# Mutating a minibinder against a Burkholderiales thioredoxin-like protein

Target, a thioredoxin-like fold domain-containing protein from Burkholderiales: MTTATATPSESRPKASALPLPSSLKAAATSAASRGQPLVVMTTLDGCPYCEVVRNNYLLPMLKSGEIEAVQIDVLDKRRNLQDFEGELVSPADQARAWKARFTPTVLFFDARGRELAERLVGMALPDFYGAYLDARLREARAKLR

Starting minibinder, 68 residues: QRSERLRRLRREFMRFLRRHGIRIPEDAIYSAFAGFADDGDVDEDDEEQVREMMEQYLRQYRAYRRRQ

The predicted pose of the binder on its target:
């Protein structure tokens, strides 16, 4: 057997995805217990700037333990997600409720679902995105202490 | 005329980007708005969110220009 083909699921970089949460309330509570905001990225397949934000910033920081981060797909109507009030919603409905269907949007939550810093919408100045992200994280962490 | 809201909002965003010399590929712009197109509706809250985003971009752009 000499197959060198990667299947579509194998060739897609699943390791480049942030965790898909089953509960925002649980994820944010866990993050807050460690003095961290829950970082949420809204995303969709084929979104180039979503790939940049995820791969160049959020995923490396998650793997190093610097942040607590999850993602939700703005078109995903199939999965169930527990929101901050304990209700089951789809990821698509949650993104709509946050008015965060423009992708990527990066949000910073406490355990009660309050935003701890101004969300980052899109990527206007790619060279400065890291500085904007760092500033938001510092602000969010300060409000959690 | 109501189906025009999304196209108008996207055009407004593109004009804003051009006015300030912010270069974003067209496919990235269309993909960023894909979540709105799913149900075909753009409401006042969606329009407000995009305009708030443009204000955020403008603040960043003005700060950048002051450093240049």

The site consists mostly of target loops, notably R101 to P104 and E118 to L125, flanked by helical residues such as Y49, R96 and Y132. It offers nonpolar side chains, exposed backbone groups and a basic patch formed by R96, K99 and R101. The binder meets it mainly with helices 2 and 3.

All structures and binding outcomes here are computed predictions, not measurements. Each mutant is made from, and compared with, the baseline: the best design so far.

## V50A

How does V50A affect the thermodynamic favourability of binding?

Result: Predicted favourability rises greatly, and this mutant becomes the baseline. In binder helix 3, V50 makes no consistent target contact, whereas A50 rests against target F102. Binder Q49 also reaches F102, and binder S31 gains a hydrogen bond with the backbone of target T103, although a few other contacts lapse. The smaller side chain may let the helix settle closer to the aromatic ring.

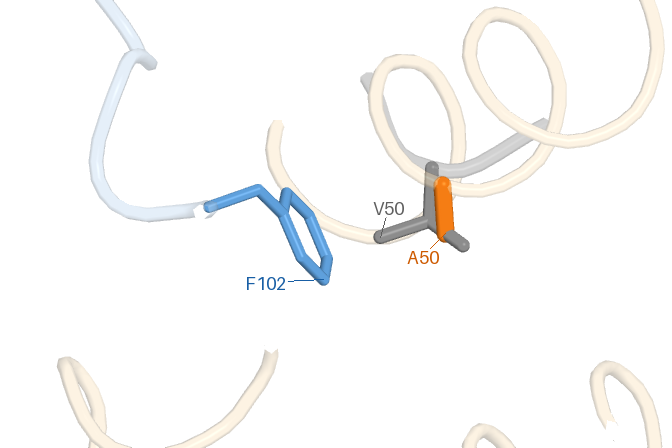
V50A beside target F102, with the old side chain gray, the new one orange and target residues blue. Only one of the repeated predictions is pictured each time, with dashes for its possible hydrogen bonds; a bond that most other predictions lack is treated as absent in the text.

## D38S + Q60L

How should D38S + Q60L rank against the baseline?

Result: Far below it in predicted binding. In the baseline, D38 in helix 2 only grazes target L75 and K77, while Q60 in helix 3 lies against target A124 and Y132. The mutant has no reliable modelled placement, so the loss cannot be traced to either mutation.

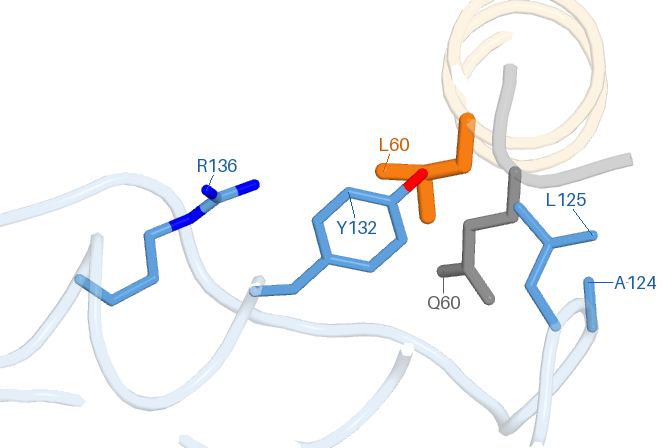
Q60L with target A124, L125, Y132 and R136.

## F36L

What does F36L do to binding?

Result: It strengthens predicted binding and joins V50A in the baseline. Both side chains at this helix 2 position lean on target R101 and F102. Elsewhere, binder D38 gains contact with target L75, and binder I24 leaves target Y49. Leucine may fit more comfortably while staying nonpolar, but the contacts do not settle the reason.

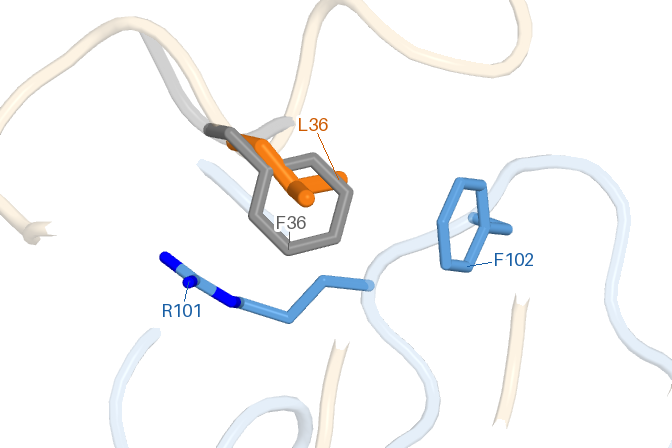
F36L with target R101 and F102.

## A32H

Should I expect A32H to leave binding intact, or change it?

Result: Expect a change for the worse. The histidine, in helix 2, keeps alanine's backbone-to-backbone hydrogen bond with target T103, adds another bond to that backbone, and meets target Y49 and G122. Its binder neighbour S31 loses target C47 and T103. The added contacts may not repay the cost of accommodating a ring in this setting.

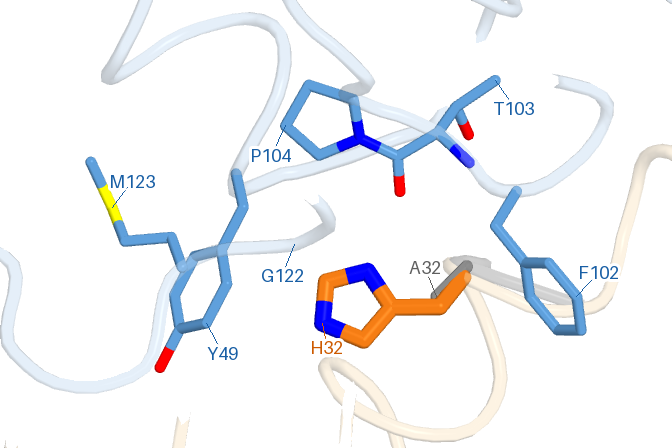
A32H with target Y49, F102, T103, P104, G122 and M123.

## E55R

Would E55R hurt the binder's grip?

Result: No, predicted binding holds steady, and the baseline stays. Neither side chain at this helix 3 position engages the target consistently, which probably explains why reversing the charge matters so little.

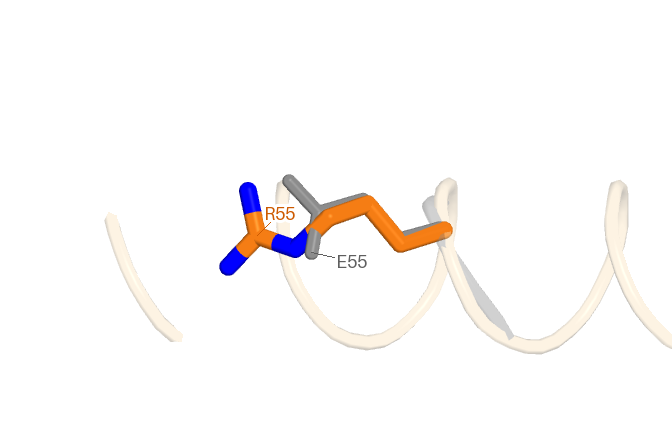
E55R, with no target residue close enough to draw.

## D41E

With D41E, would the complex be more or less stable?

Result: About equally stable in the prediction, so D41 stays. This binder loop residue only skims target R96 and R101. Glutamate keeps the negative charge and, despite its extra length, remains just as peripheral.

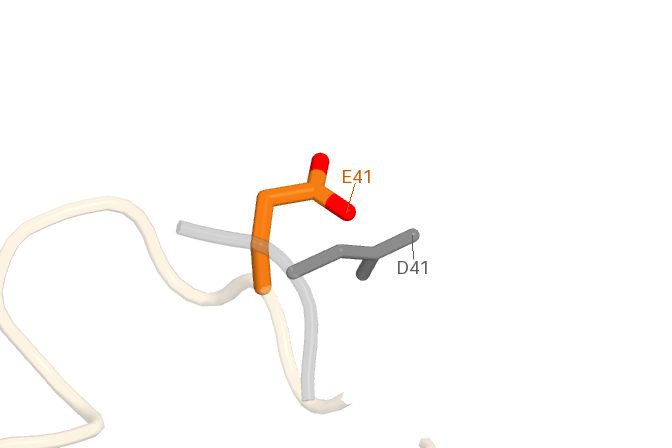
D41E, with no target residue near enough to show.

## Q56N

How does Q56N affect the favourability of binding?

Result: Predicted favourability falls sharply. From helix 3, Q56 hydrogen-bonds to target E118 and the backbone of R119 and V121, and also rests on V121. N56 merely brushes V121, and the salt bridge from binder R59 to target E118 disappears. Asparagine carries the same amide but is one carbon shorter, apparently too short to reach these partners.

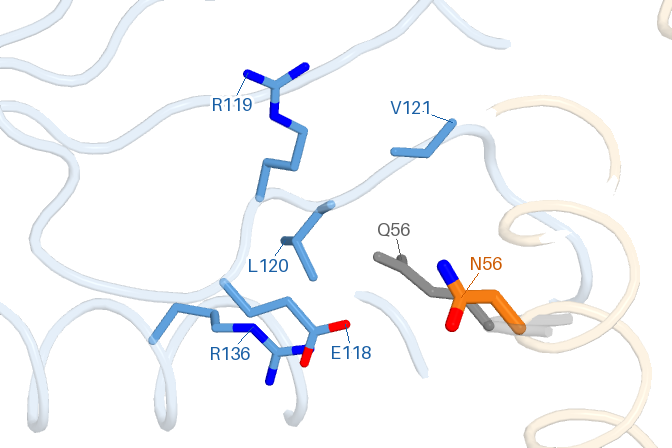
Q56N with target E118, R119, L120, V121 and R136.

## I24S

Where should I24S rank against the baseline?

Result: Far below, according to the prediction. I24, in a binder loop, sits against target A124, which serine hardly reaches. Binder S31 also loses target C47 and T103. A small polar side chain probably cannot replace isoleucine's nonpolar packing, which may also support the loop itself.

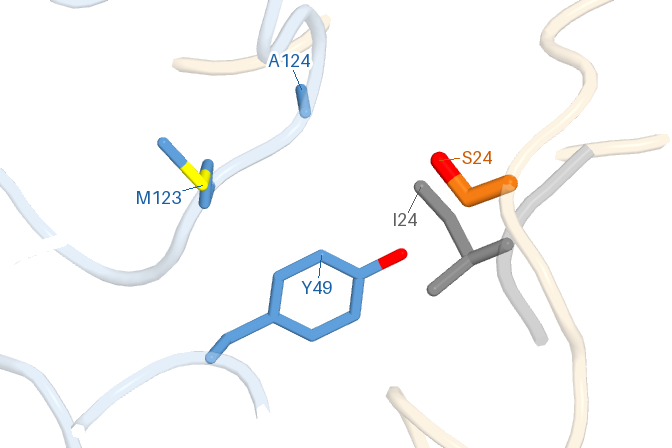
I24S with target Y49, M123 and A124.

## R10M + D41E

What does R10M + D41E do to binding?

Result: It weakens predicted binding. Position 10, in helix 1, has no lasting target contact as either residue, while E41 now makes a backbone hydrogen bond with target R101. Since D41E alone is neutral, suspicion falls on R10M or the pairing, but the contacts do not explain the loss.

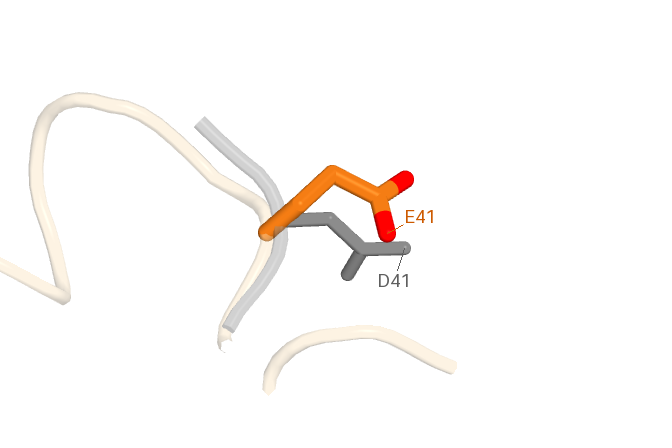
D41E, with no target residue within drawing range.

## I24H

Should I expect I24H to preserve binding, or change it?

Result: Expect a large change for the worse. Replacing the isoleucine that contacts target A124 leaves no dependable modelled complex. Serine and histidine differ greatly in size, yet both are polar and both fare badly, suggesting a preference for isoleucine's nonpolar character or branched shape.

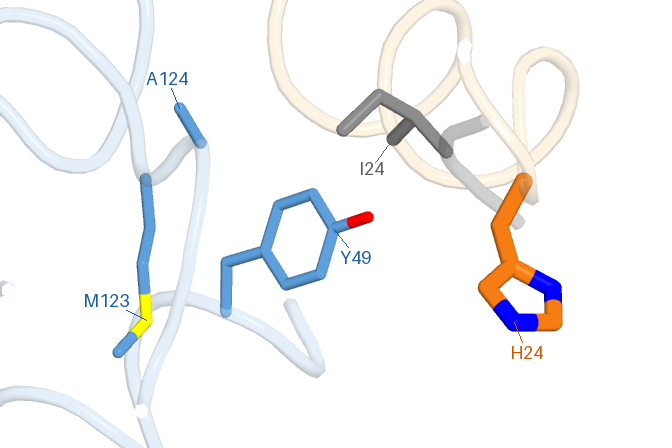
I24H with target Y49, M123 and A124.

## D45S

Would D45S hurt the binder's grip?

Result: Yes, predicted binding weakens. D45 in helix 3 forms a salt bridge with target K99. Serine still touches the lysine but offers no opposite charge, the likely cause of the decline. Hydrogen bonds from binder S31 and Q49 to the target also vanish.

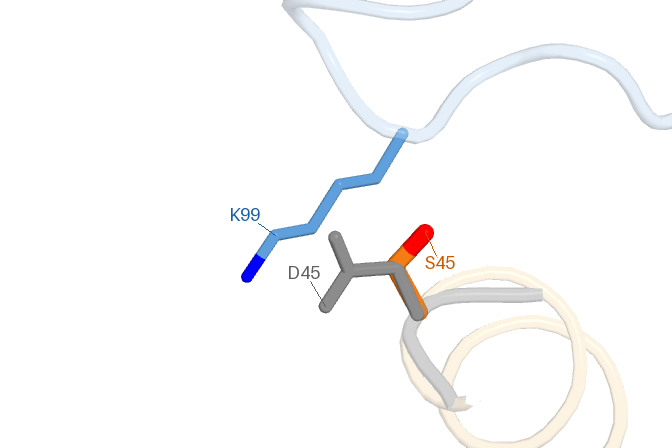
D45S beside target K99.

## M53L

With M53L, would the complex be more or less stable?

Result: Much less stable, by prediction. M53 in helix 3 nestles against target F102, V121 and G122, whereas the leucine mutant cannot be placed with confidence. Both residues are nonpolar, so shape is the likelier issue: a flexible, unbranched methionine may fit where a forked leucine cannot.

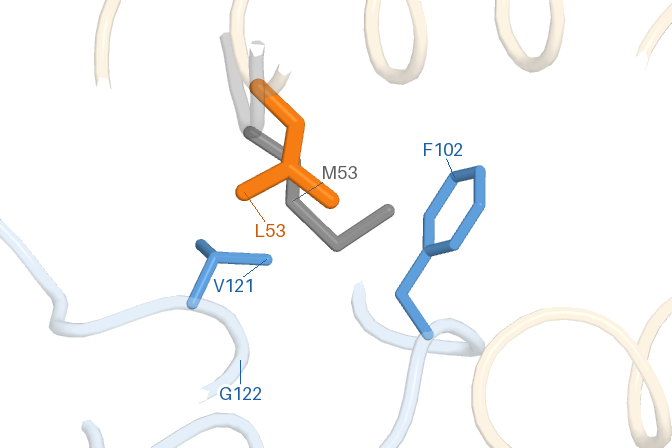
M53L with target F102, V121 and G122.

## A32S + Q56Y

How does A32S + Q56Y affect the favourability of binding?

Result: Computed favourability drops steeply. S32 keeps the backbone pairing with target T103, adds another bond to that backbone and touches target F102. Y56 lies against target L120 and V121 and still bonds to the V121 backbone, but loses glutamine's bonds to target E118 and R119. That loss echoes Q56N, though neither mutation here is tested alone.

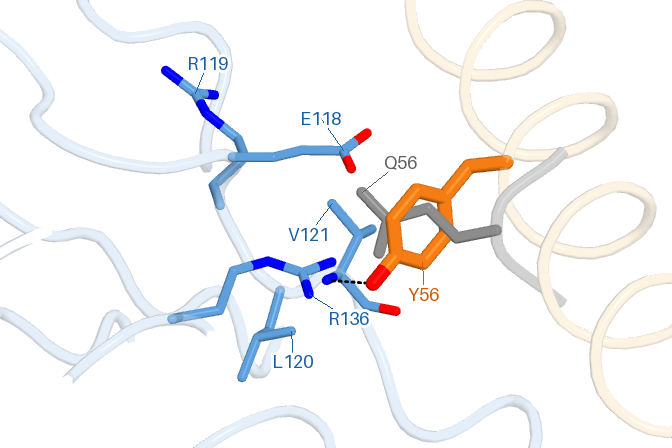
Q56Y with target E118, R119, L120, V121 and R136.

## F33L + Q49R

How should F33L + Q49R rank against the baseline?

Result: Far below it in predicted binding, with no trustworthy arrangement of the complex. In the baseline, F33 in helix 2 touches target F102, while Q49 in helix 3 contacts target K99 and F102 and hydrogen-bonds to R119. Leucine might cover F102 less well, or arginine might be repelled by those basic residues; the two effects cannot be separated.

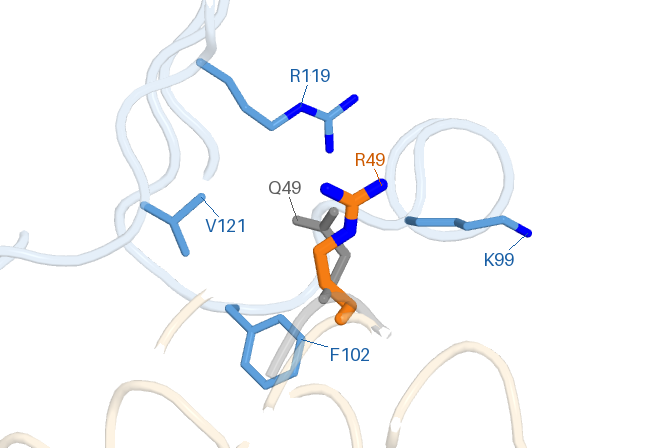
Q49R with target K99, F102, R119 and V121.

## Q60W

What does Q60W do to binding?

Result: It greatly weakens predicted binding. Tryptophan keeps glutamine's contacts with target A124 and Y132 and adds L125 and F128, while distant binder S31 loses target C47 and T103. The bulky ring may shift the whole binder. Touching more of the target does not guarantee a better fit.

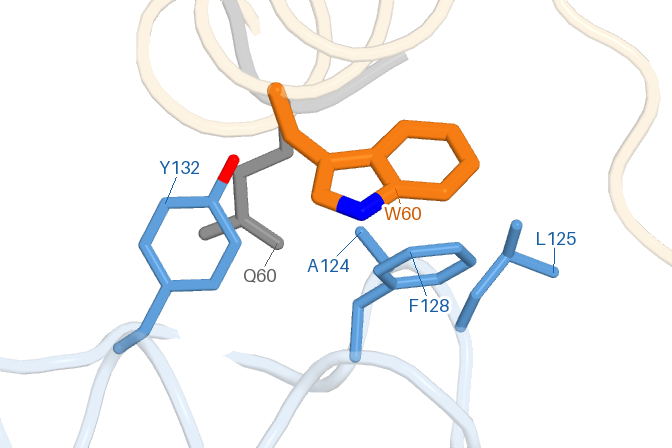
Q60W with target A124, L125, F128 and Y132.

## Y57T

Should I expect Y57T to leave binding intact, or change it?

Result: Expect it to worsen. Y57 in helix 3 covers target G122, M123 and A124 and hydrogen-bonds to the M123 backbone. Threonine retains only the hydrogen bond. Binder F13, I24 and A32 pick up contacts with M123, but these apparently do not replace the ring's broad packing.

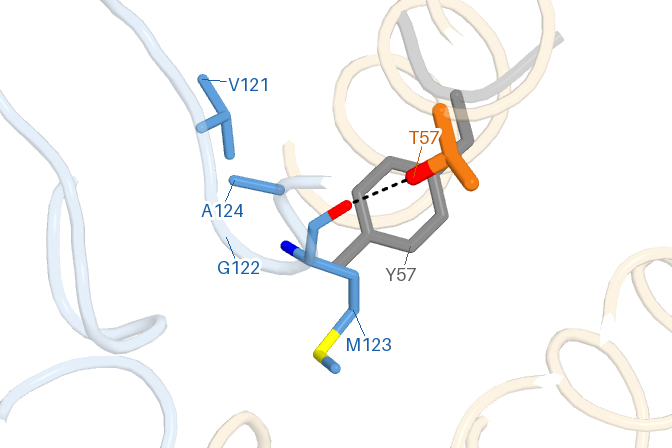
Y57T with target V121, G122, M123 and A124.

## A28Q + A32H

Would A28Q + A32H hurt the binder's grip?

Result: No, predicted binding improves, and both mutations enter the baseline. In helix 2, A28 simply touches target Y49. Q28 keeps that contact and hydrogen-bonds to Y49 and the backbone of target M123 and A124. H32 makes the contacts seen with A32H alone, and now also packs against M123 and bonds to its backbone.

Binder I24 leaves target A124, and binder S31 again loses target C47 and T103, so losing the S31 contacts need not be decisive. Adding A28Q turns an unfavourable mutant into a favourable one, perhaps because the two polar side chains hold the target loop together. A28Q alone is untested, so whether it needs H32 is unknown.

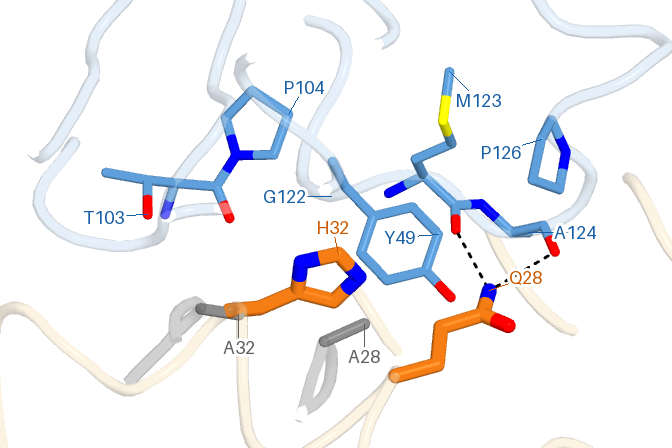
A28Q + A32H with target Y49, T103, P104, G122, M123, A124 and P126.

## D43T

With D43T, would the complex be more or less stable?

Result: About equally stable in the model, so the baseline stays. D43, in a binder loop, forms a salt bridge with target R96, whereas threonine only grazes target R101. The bridge may be dispensable because binder D39 also pairs with R96.

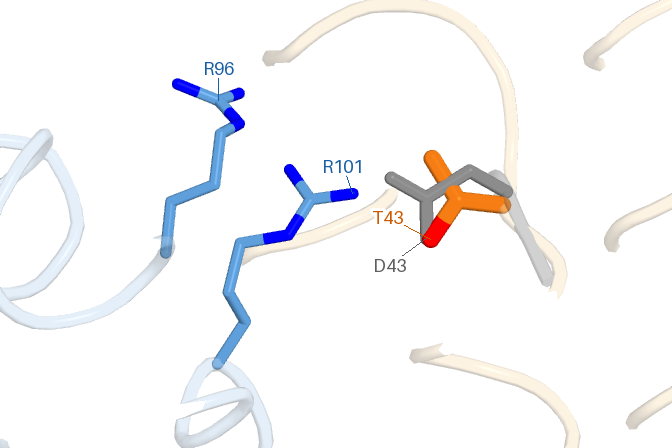
D43T with target R96 and R101.

## Y57H + Q60D

How does Y57H + Q60D affect the favourability of binding?

Result: Predicted favourability goes far down, and no credible complex emerges. Baseline Y57 and Q60 together cover target M123, A124 and Y132. A smaller ring and a short, charged side chain may suit this largely nonpolar surface poorly, but their individual effects are unresolved.

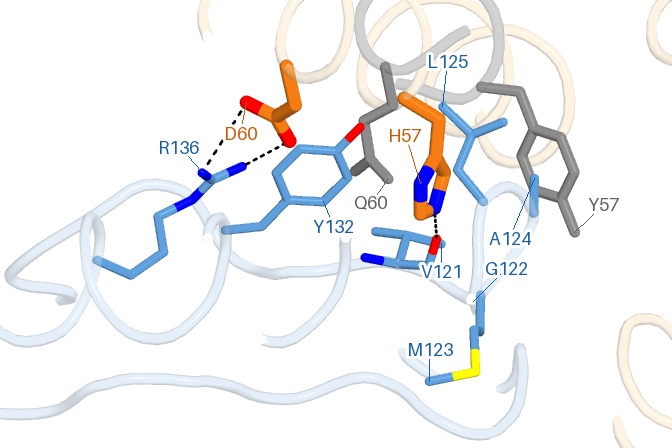
Y57H + Q60D with target V121 to L125, Y132 and R136.

## The final design

The best design carries A28Q + A32H + F36L + V50A. Its modelled interface is confident, and its predicted binding is far better than the starting design's.

Final sequence: QRSERLRRLRREFMRFLRRHGIRIPEDQIYSHFAGLADDGDVDEDDEEQAREMMEQYLRQYRAYRRRQ

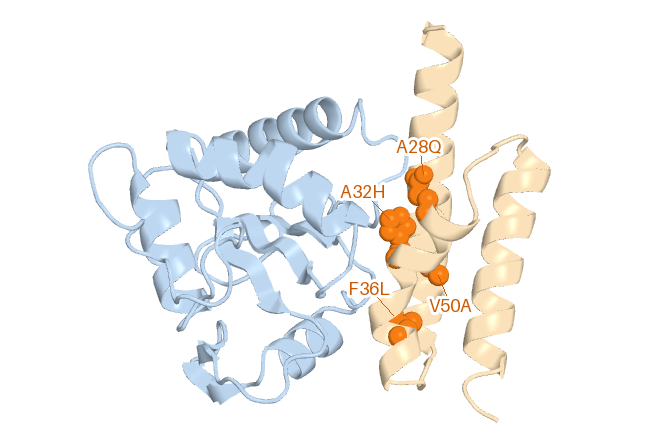
The final complex, with the target pale blue, the binder pale orange and side chains that differ from the start as orange spheres.

## What this target wants from a binder

The predictions favour closely fitted nonpolar side chains around target F102. Binder F33, L36, A50 and M53 provide them, with leucine preferred to phenylalanine at 36, alanine to valine at 50, and methionine to leucine at 53.

Along target E118 to A124, they favour side chains that can reach exposed backbone groups: glutamine at binder position 56, tyrosine with its broad ring at 57, and Q28 and H32 as a pair, which also engage target Y49. At the basic patch, an acidic binder residue at 45, opposite target K99, matters more than the one at 43. Binder positions 41, 43 and 55 tolerate the single mutations tried.

The predictions argue against serine or histidine in place of binder I24, shorter side chains at 56 or 57, tryptophan in place of Q60, and H32 without Q28.